Side-chain choices for a minibinder against Nocardia ferredoxin

A helical surface rich in alanine and serine gives a binder little to grip: its short side chains must be approached closely, while the charged groups among them need water or a polar partner. The site on this target, a ferredoxin from Nocardia, poses that problem for an 86-residue minibinder. All structures here are predicted, and the binding outcomes are computed from them rather than measured.

Target sequence: MTDLTIQNAINHLLGCHRRCEHQITESLGRGGEHATARHVQTLRDCSELCRVAGDMLDRNSEWDSRVCELTARVCTDTAERCDRLGETACASVCRAAAEACHAFVSAAAV

Starting binder: QLPRIAKIAYFVLAANVAALGPEGYRVAKKHEQSFKEAESYEEVDQAIVAVKRELVSRGFDEEQLQRIVDEAREFIRQLAEKRARN

This is the structural model for those sequences.
């Protein structure tokens, strides 16, 4: 059964995945602190987790809560790193995805 | 059951306004305590409207915000309906 928290999470996770991929290109183009291996890897990890979590939710996986809990933590960390670098659009999208994951996990915890 | 429903409503609202930018997230966080303290579905709805009102005052598009509010309200309605059956 599809509910609003599942659809909400899938939409935000897809947006976060796409934003992080775009941000990698923008950050590499800027250079300097934006293009460090650590920052690029942070964006890549967040992107991959968002894609995987969204796909699992779409399939109604038994692991959805656990992957969303991890993904929320990674998205929050990524948002903080993006903010420190002034990458505010990416930070906002990552925070939105983290909150959407929290909504899903809260709805699933019965 | 109300604290759980209020928590979910908060996170759905927060996700959707956070996507609008850092002010959306900050306003949602500012109002988080109102959701935790809510003692009725009406108080949860008042918290949702307060977030909308503040964001409108900061120049966000009211029509877009109303769609976000409507979505959060629909989730509360569905959860309250399931609770009433039990």
């Amino acid at each position: 059964m599809t509910d609003l928290t599942i659809q909400n999470a899938i939409n935000h996770l897809l947006g976060c995945h796409r934003r992080c991929e775009h941000q990698i290109t923008e950050s590499l183009g800027r250079g300097g602190e934006h293009a460090t291996a650590r920052h690029v890897q942070t964006l890549r990890d967040c992107s991959e987790l968002c894609r995987v979590a969204g796909d699992m939710l779409d399939r109604n996986s038994e692991w959805d809560s656990r992957v969303c809990e991890l993904t929320a933590r990674v998205c929050t960390d990524t948002a903080e790193r993006c903010d420190r670098l002034g990458e505010t659009a990416c930070a906002s999208v990552c925070r939105a995805a983290a909150e959407a994951c929290h909504a899903f996990v809260s709805a699933a915890a019965v | 059951q109300l604290p759980r429903i209020a928590k979910i409503a908060y996170f759905v609202l927060a996700a959707n306004v956070a996507a609008l930018g850092p002010e959306g997230y900050r306003v949602a966080k500012k109002h988080e305590q109102s959701f935790k303290e809510a003692e009725s579905y009406e108080e949860v709805d008042q918290a949702i409207v307060a977030v909308k009102r503040e964001l409108v005052s900061r120049g966000f598009d009211e029509e877009q915000l109303q769609r976000i509010v409507d979505e959060a309200r629909e989730f509360i309605r569905q959860l309250a309906e399931k609770r009433a059956r039990n």

The binder faces the target mainly through helices 1 and 4, with a contribution from helix 2. Each round makes substitutions in the best binder so far, called the reference, which is initially the starting sequence.

Round 1. Phe11→Glu/Gln78→Glu replaces a helix 1 ring lying against target His102 and Ala103, and a helix 4 amide touching target Leu4. The predicted effect on binding is strongly detrimental. No reliable complex emerges, so there are no new contacts to inspect. Burying a carboxylate in place of a ring is probably costly, although either substitution could contribute.

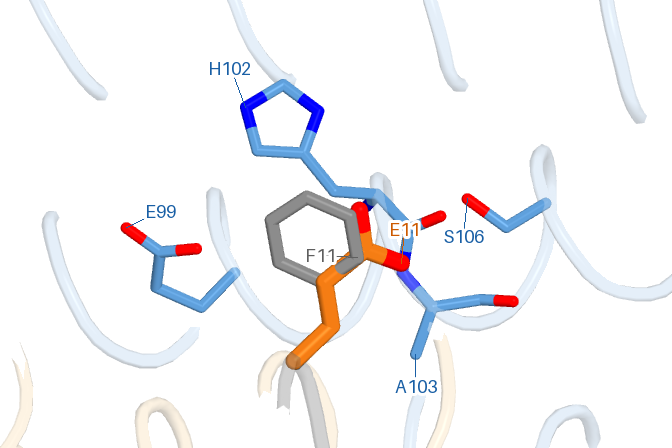
Phe11→Glu, laid onto the reference pose near target Glu99, His102, Ala103 and Ser106, with the old side chain gray, the new one orange and target residues blue. Dashes in these pictures mark polar contacts in a single prediction; only those that persist from model to model count as bonds in the text.

Round 2. Ala18→Pro/Tyr25→Phe alters a helix 1 contact with target Ala96 and a helix 2 contact with target Arg95 and Glu99. Judged against the reference, the pair confers greatly diminished predicted binding. The variant cannot be placed with confidence. Proline lacks a backbone NH and may distort helix 1, but the loss of the tyrosine hydroxyl could also matter.

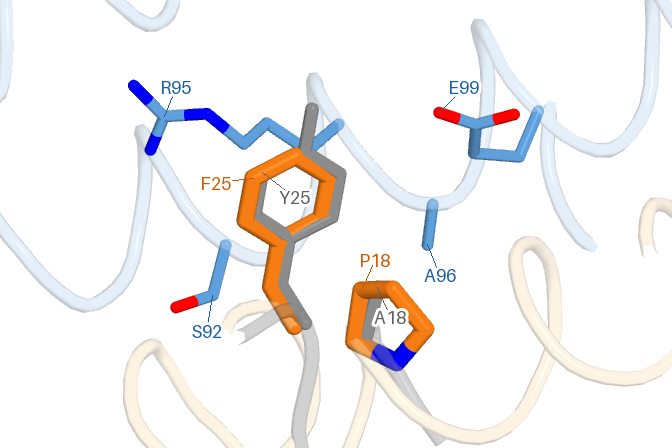
Ala18→Pro/Tyr25→Phe, laid onto the reference pose beside target Ser92, Arg95, Ala96 and Glu99.

Round 3. Gly21→Ala/Glu71→Trp changes a loop residue that grazes target Ser92 and a helix 4 residue that grazes target Asn8. The pair appears to improve modelled binding and becomes the reference. Trp71 lies against target Leu4 and Asn8 and hydrogen-bonds to the latter, as binder Asn16 now does. The backbones of binder Ala21 and Ala18 bond to target Ser92, and binder Ala15 reaches target Ala96. An indole plausibly suits this mixed patch by offering both a broad nonpolar face and an NH donor, though the loop substitution may share the credit.

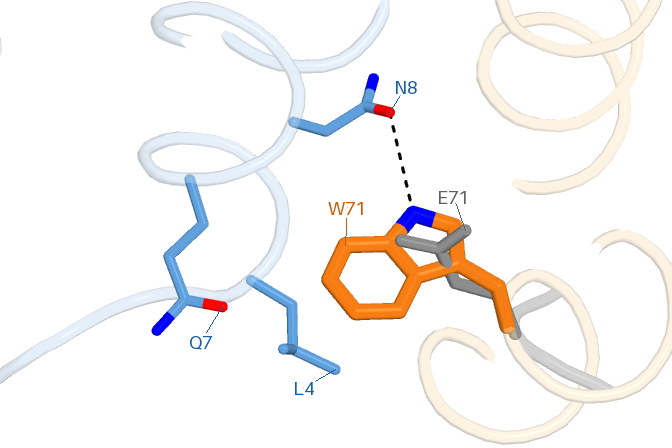
Glu71→Trp with target Leu4, Gln7 and Asn8.

Round 4. Arg4→Met/Ala18→Leu acts at both ends of helix 1. Arg4 hydrogen-bonds to the target backbone at Ser106 and Ala107, while Ala18 meets target Ser92 and Ala96. The computed effect on binding is severely unfavorable, and no dependable arrangement is found. Methionine cannot replace arginine's side-chain hydrogen bonds, and leucine may be too large where the helices approach closely. Either could explain the loss.

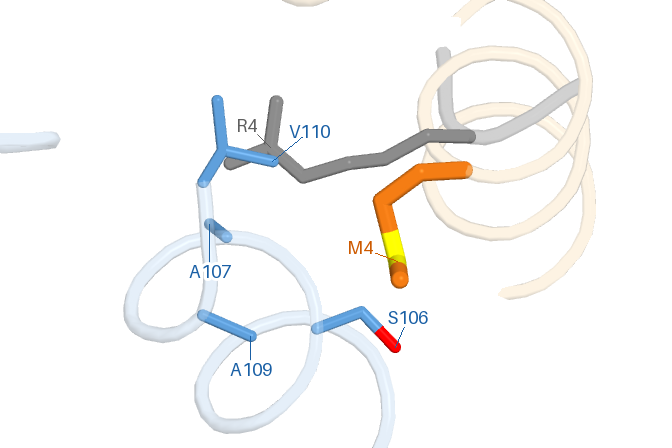
Arg4→Met with target Ser106, Ala107, Ala109 and Val110.

Round 5. Phe11→Met/Ala19→Ile exchanges the ring, now covering target Glu99, His102 and Ala103, and a helix 1 methyl just within reach of target His12 and Ala96. Against the reference, the pair confers essentially no change in predicted binding and is not kept. Met11 retains target His102 and Ala103, Ile19 rests on target His12, and binder Tyr25 gains a hydrogen bond to target Glu99. However, binder Ala15 loses target Glu99 and Ala100, and binder Ala21 loses its bond to target Ser92. The gains and losses may cancel.

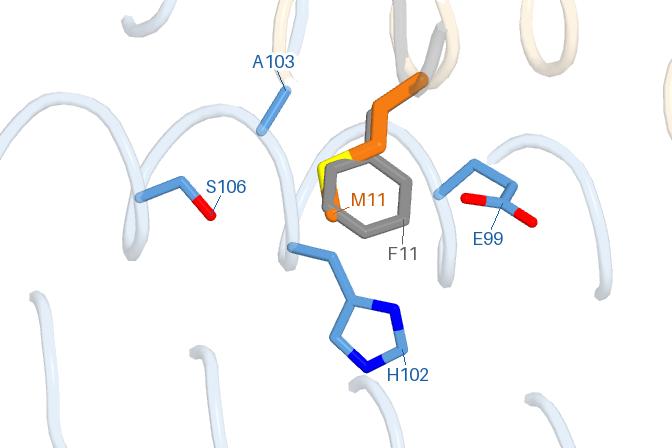
Phe11→Met with target Glu99, His102, Ala103 and Ser106.

Round 6. Lys7→Asn/Ala15→Arg replaces two helix 1 residues, one skimming target Ser106 and the other nestled among target His12, Ala96, Glu99 and Ala100. The pair appears to impair predicted binding severely, leaving no credible pose. Arginine might seem a natural partner for the glutamate, but a salt bridge needs room to form. Crowding at position 15 is the likelier cause, although it is not tested alone.

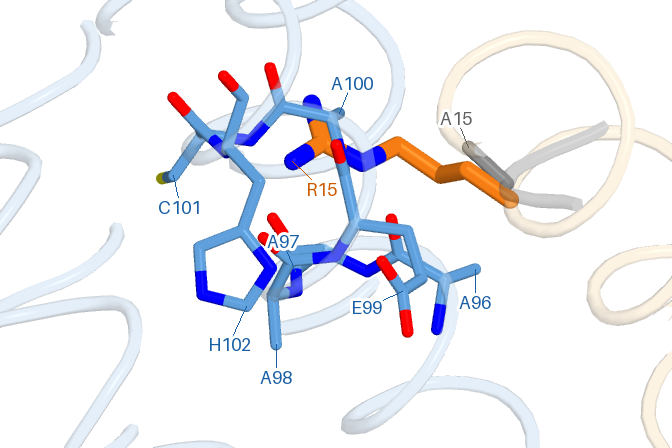
Ala15→Arg, laid onto the reference pose beside the target stretch from Ala96 to His102.

Round 7. Phe11→Ile/Lys82→Arg changes the ring over target Glu99, His102 and Ala103, along with a helix 4 lysine that has no consistent partner. The effect on modelled binding is strongly detrimental, and the binder's placement becomes uncertain. Since arginine preserves lysine's charge, suspicion falls on isoleucine, which is hydrophobic but branches next to the backbone and lacks the ring's reach.

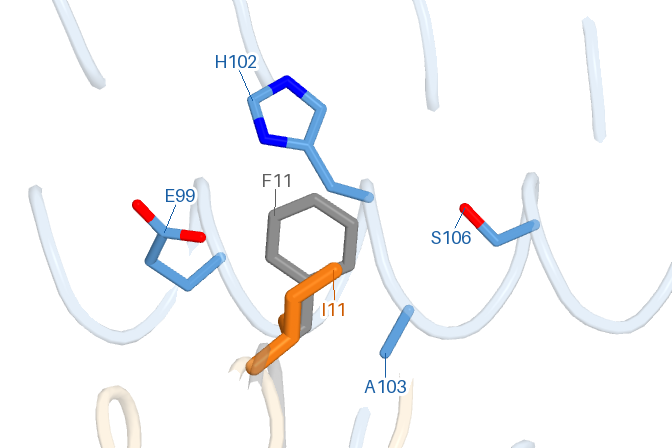
Phe11→Ile with target Glu99, His102, Ala103 and Ser106.

Round 8. Ile8→Lys/Ala19→Ser makes two helix 1 positions more polar. Ile8 rests on target Ser106 and Ala107, whereas Ala19 only brushes target His12 and Ala96. Judged against the reference, the pair confers much weaker predicted binding, with no trustworthy complex. A long, charged lysine may lose hydration here without finding an acidic partner, though the serine cannot be excluded as a cause.

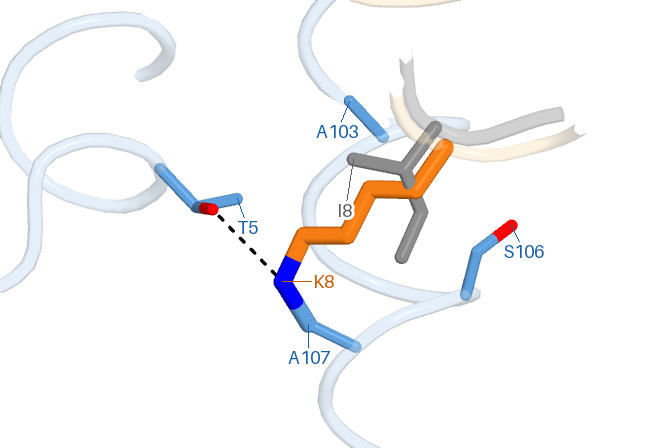
Ile8→Lys with target Thr5, Ala103, Ser106 and Ala107.

Round 9. Phe11→Leu/Ala14→His alters neighboring turns of helix 1. Both original residues touch target Glu99, and Phe11 also covers target His102 and Ala103. The pair appears to weaken computed binding greatly. With no reliable pose, the explanation is tentative: leucine may cover too little of the patch, or histidine may not fit where a methyl sits.

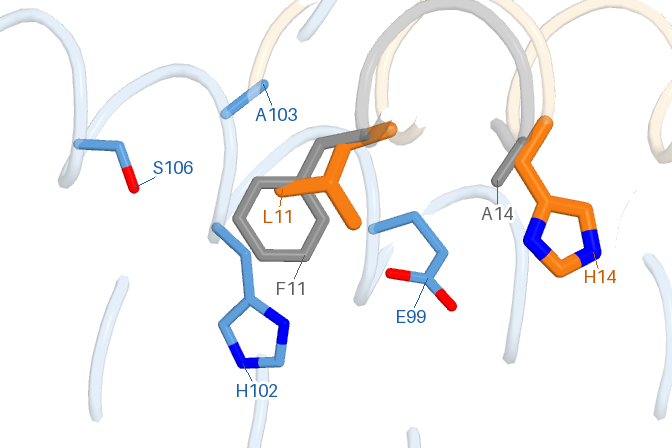
Phe11→Leu/Ala14→His with target Glu99, His102, Ala103 and Ser106.

Round 10. Ile8→Trp/Trp71→Asn enlarges the side chain facing target Ser106 and Ala107 and shrinks the one on target Leu4 and Asn8. The predicted effect on binding is heavily detrimental. Trp8 keeps both neighbors and adds target Ala103, but Asn71 makes no lasting contact. Binder Asn16 also loses its bond to target Asn8, and binder Phe75 leaves target Thr5. Extra contact on helix 1 apparently cannot offset the losses around helix 4, and the bulk of Trp8 may itself shift the binder.

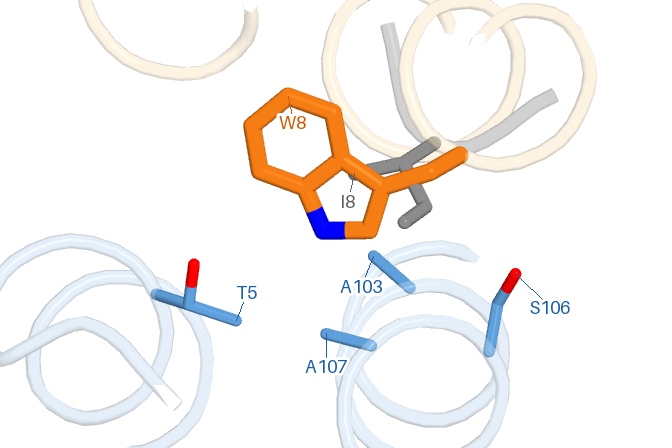
Ile8→Trp with target Thr5, Ala103, Ser106 and Ala107.

Round 11. Ile8→Thr/Arg83→Ala revisits the contact with target Ser106 and Ala107 and trims a helix 4 arginine with no regular partner. Compared with the reference, the pair confers improved predicted binding and is carried forward. Thr8 touches target Ala103 and Ala107 and hydrogen-bonds to Ser106, while Ala83 grazes target Val110. Binder Arg4, Phe11 and Leu79 gain contacts with target Ala109, Ser106 and Ala107, respectively. Threonine seems well matched, offering a methyl to the alanines and a hydroxyl to the serine, but removing the arginine may help too.

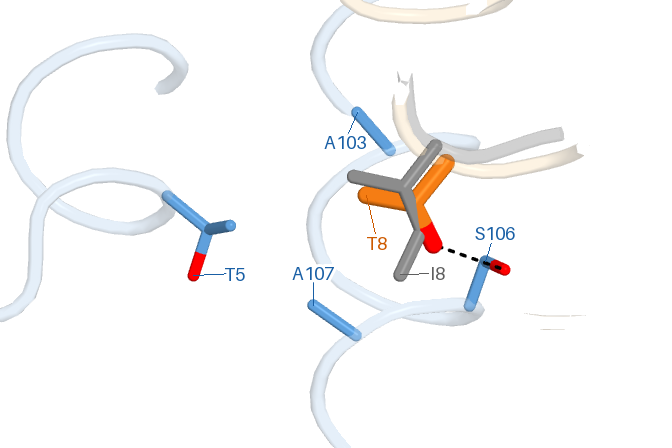
Ile8→Thr with target Thr5, Ala103, Ser106 and Ala107.

Round 12. Phe11→Tyr adds a hydroxyl to the ring, which in this reference contacts target His102, Ala103 and Ser106. It appears to have no appreciable effect on modelled binding, so phenylalanine stays. Tyr11 holds all three contacts and adds target Glu99. The shared aromatic face probably does the work, with the hydroxyl merely tolerated.

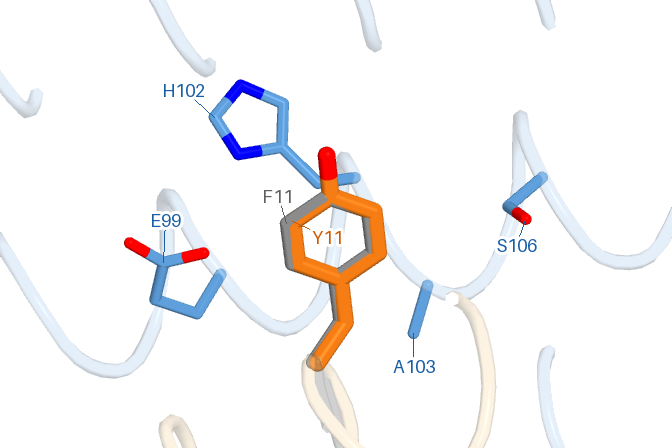
Phe11→Tyr with target Glu99, His102, Ala103 and Ser106.

Round 13. Phe75→Leu reduces a helix 4 side chain lying against target Leu4, Thr5 and Asn8. The effect on predicted binding is favorable, and this variant becomes the reference. Leu75 keeps only target Leu4 and Thr5. Binder Ala15 loses target His12, and the hydrogen bonds from binder Trp71 to target Asn8 and from binder Lys82 to the target Ala107 backbone disappear. These contacts do not explain the gain, though leucine may simply fit with less strain.

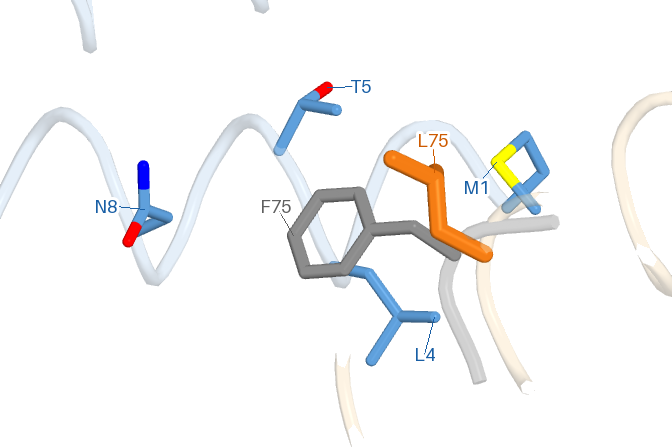
Phe75→Leu with target Met1, Leu4, Thr5 and Asn8.

Round 14. Tyr25→Gln/Leu79→Phe replaces a ring that spans target Arg95 and Glu99, hydrogen-bonding to the latter, and a helix 4 leucine on target Ala107 and Val110. Judged against the reference, the pair confers sharply diminished computed binding. Gln25 keeps the hydrogen bond and the arginine contact but loses packing against the glutamate, while Phe79 only skims target Ala107. Binder Ala15 regains target His12, yet binder Arg4, Thr8 and Phe11 all lose some packing. A hydrogen bond may not replace a ring's coverage, and Phe79 may push the surfaces apart.

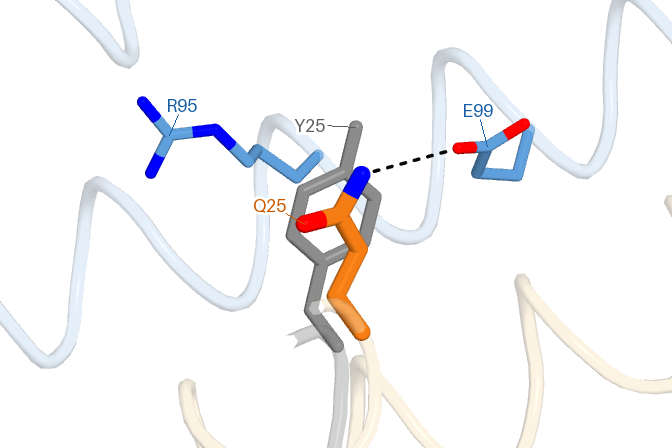
Tyr25→Gln with target Arg95 and Glu99.

Round 15. Phe11→Ile/Trp71→Asn exchanges one aromatic residue covering target Glu99, His102, Ala103 and Ser106, and another covering target Leu4 and Asn8. The pair appears to impair predicted binding greatly, and no convincing complex forms. This agrees with rounds 7 and 10 and suggests that both broad contacts matter, although neither substitution is tested alone.

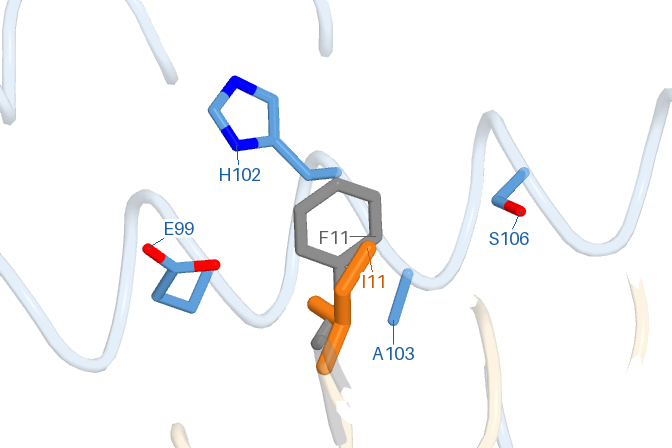
Phe11→Ile beside target Glu99, His102, Ala103 and Ser106.

Round 16. Lys7→Gly removes a helix 1 side chain at a position that scarcely reaches target Ser106. The computed effect on binding is neutral, and the reference is unchanged. Gly7 makes the same marginal contact. The lysine therefore seems dispensable, which strengthens the case that Ala15→Arg causes the loss in round 6.

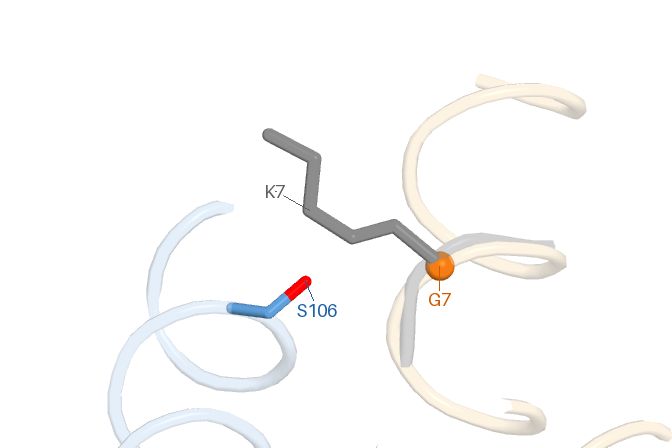
Lys7→Gly with target Ser106.

The best design overall comes from round 13 and carries Ile8→Thr/Gly21→Ala/Glu71→Trp/Phe75→Leu/Arg83→Ala. Its predicted binding is far better than that of the start, and its interface is modelled with confidence.

Final binder: QLPRIAKTAYFVLAANVAALAPEGYRVAKKHEQSFKEAESYEEVDQAIVAVKRELVSRGFDEEQLQRIVDWARELIRQLAEKAARN

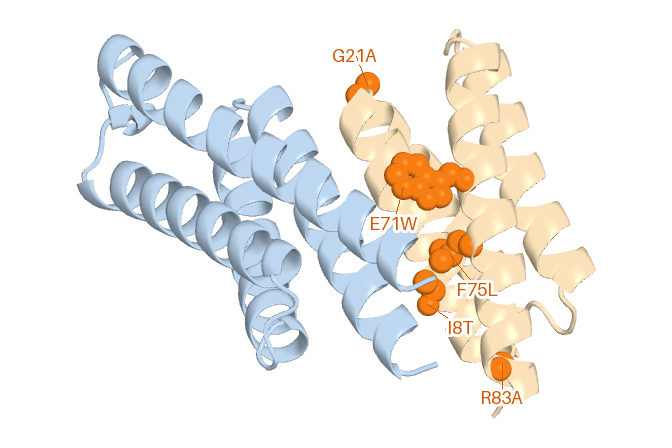
The whole final complex, with the target pale blue, the binder pale orange and side chains that differ from the start as orange spheres.

Along binder helix 1, the predictions favor small residues where the surfaces meet closely: Ala14, Ala15 and Ala18 face the target stretch from Ser92 to Ala100. Binder position 11 favors an aromatic ring over target His102 and Ala103, with methionine tolerated in one pairing. A compact threonine at binder position 8 suits target Ser106 and the nearby alanines. On either side, binder Arg4 meets the target's C-terminal residues, and binder Asn16 hydrogen-bonds to target Asn8 and His12.

Elsewhere, the favored binder lays Tyr25 across target Arg95 and Glu99, Trp71 against target Leu4 and Asn8, Leu75 against target Leu4 and Thr5, and Leu79 against target Ala107 and Val110. The predictions argue against charge at binder positions 8 and 11, branched aliphatic residues at 11, bulk at 14, 15, 18 or 79, proline within helix 1, and small amides in place of the rings at 25 and 71. These cautions rest on paired substitutions, so they are less certain individually than the pattern they suggest: keep the close approach uncrowded, and surround it with broad rings and well-placed hydrogen bonds.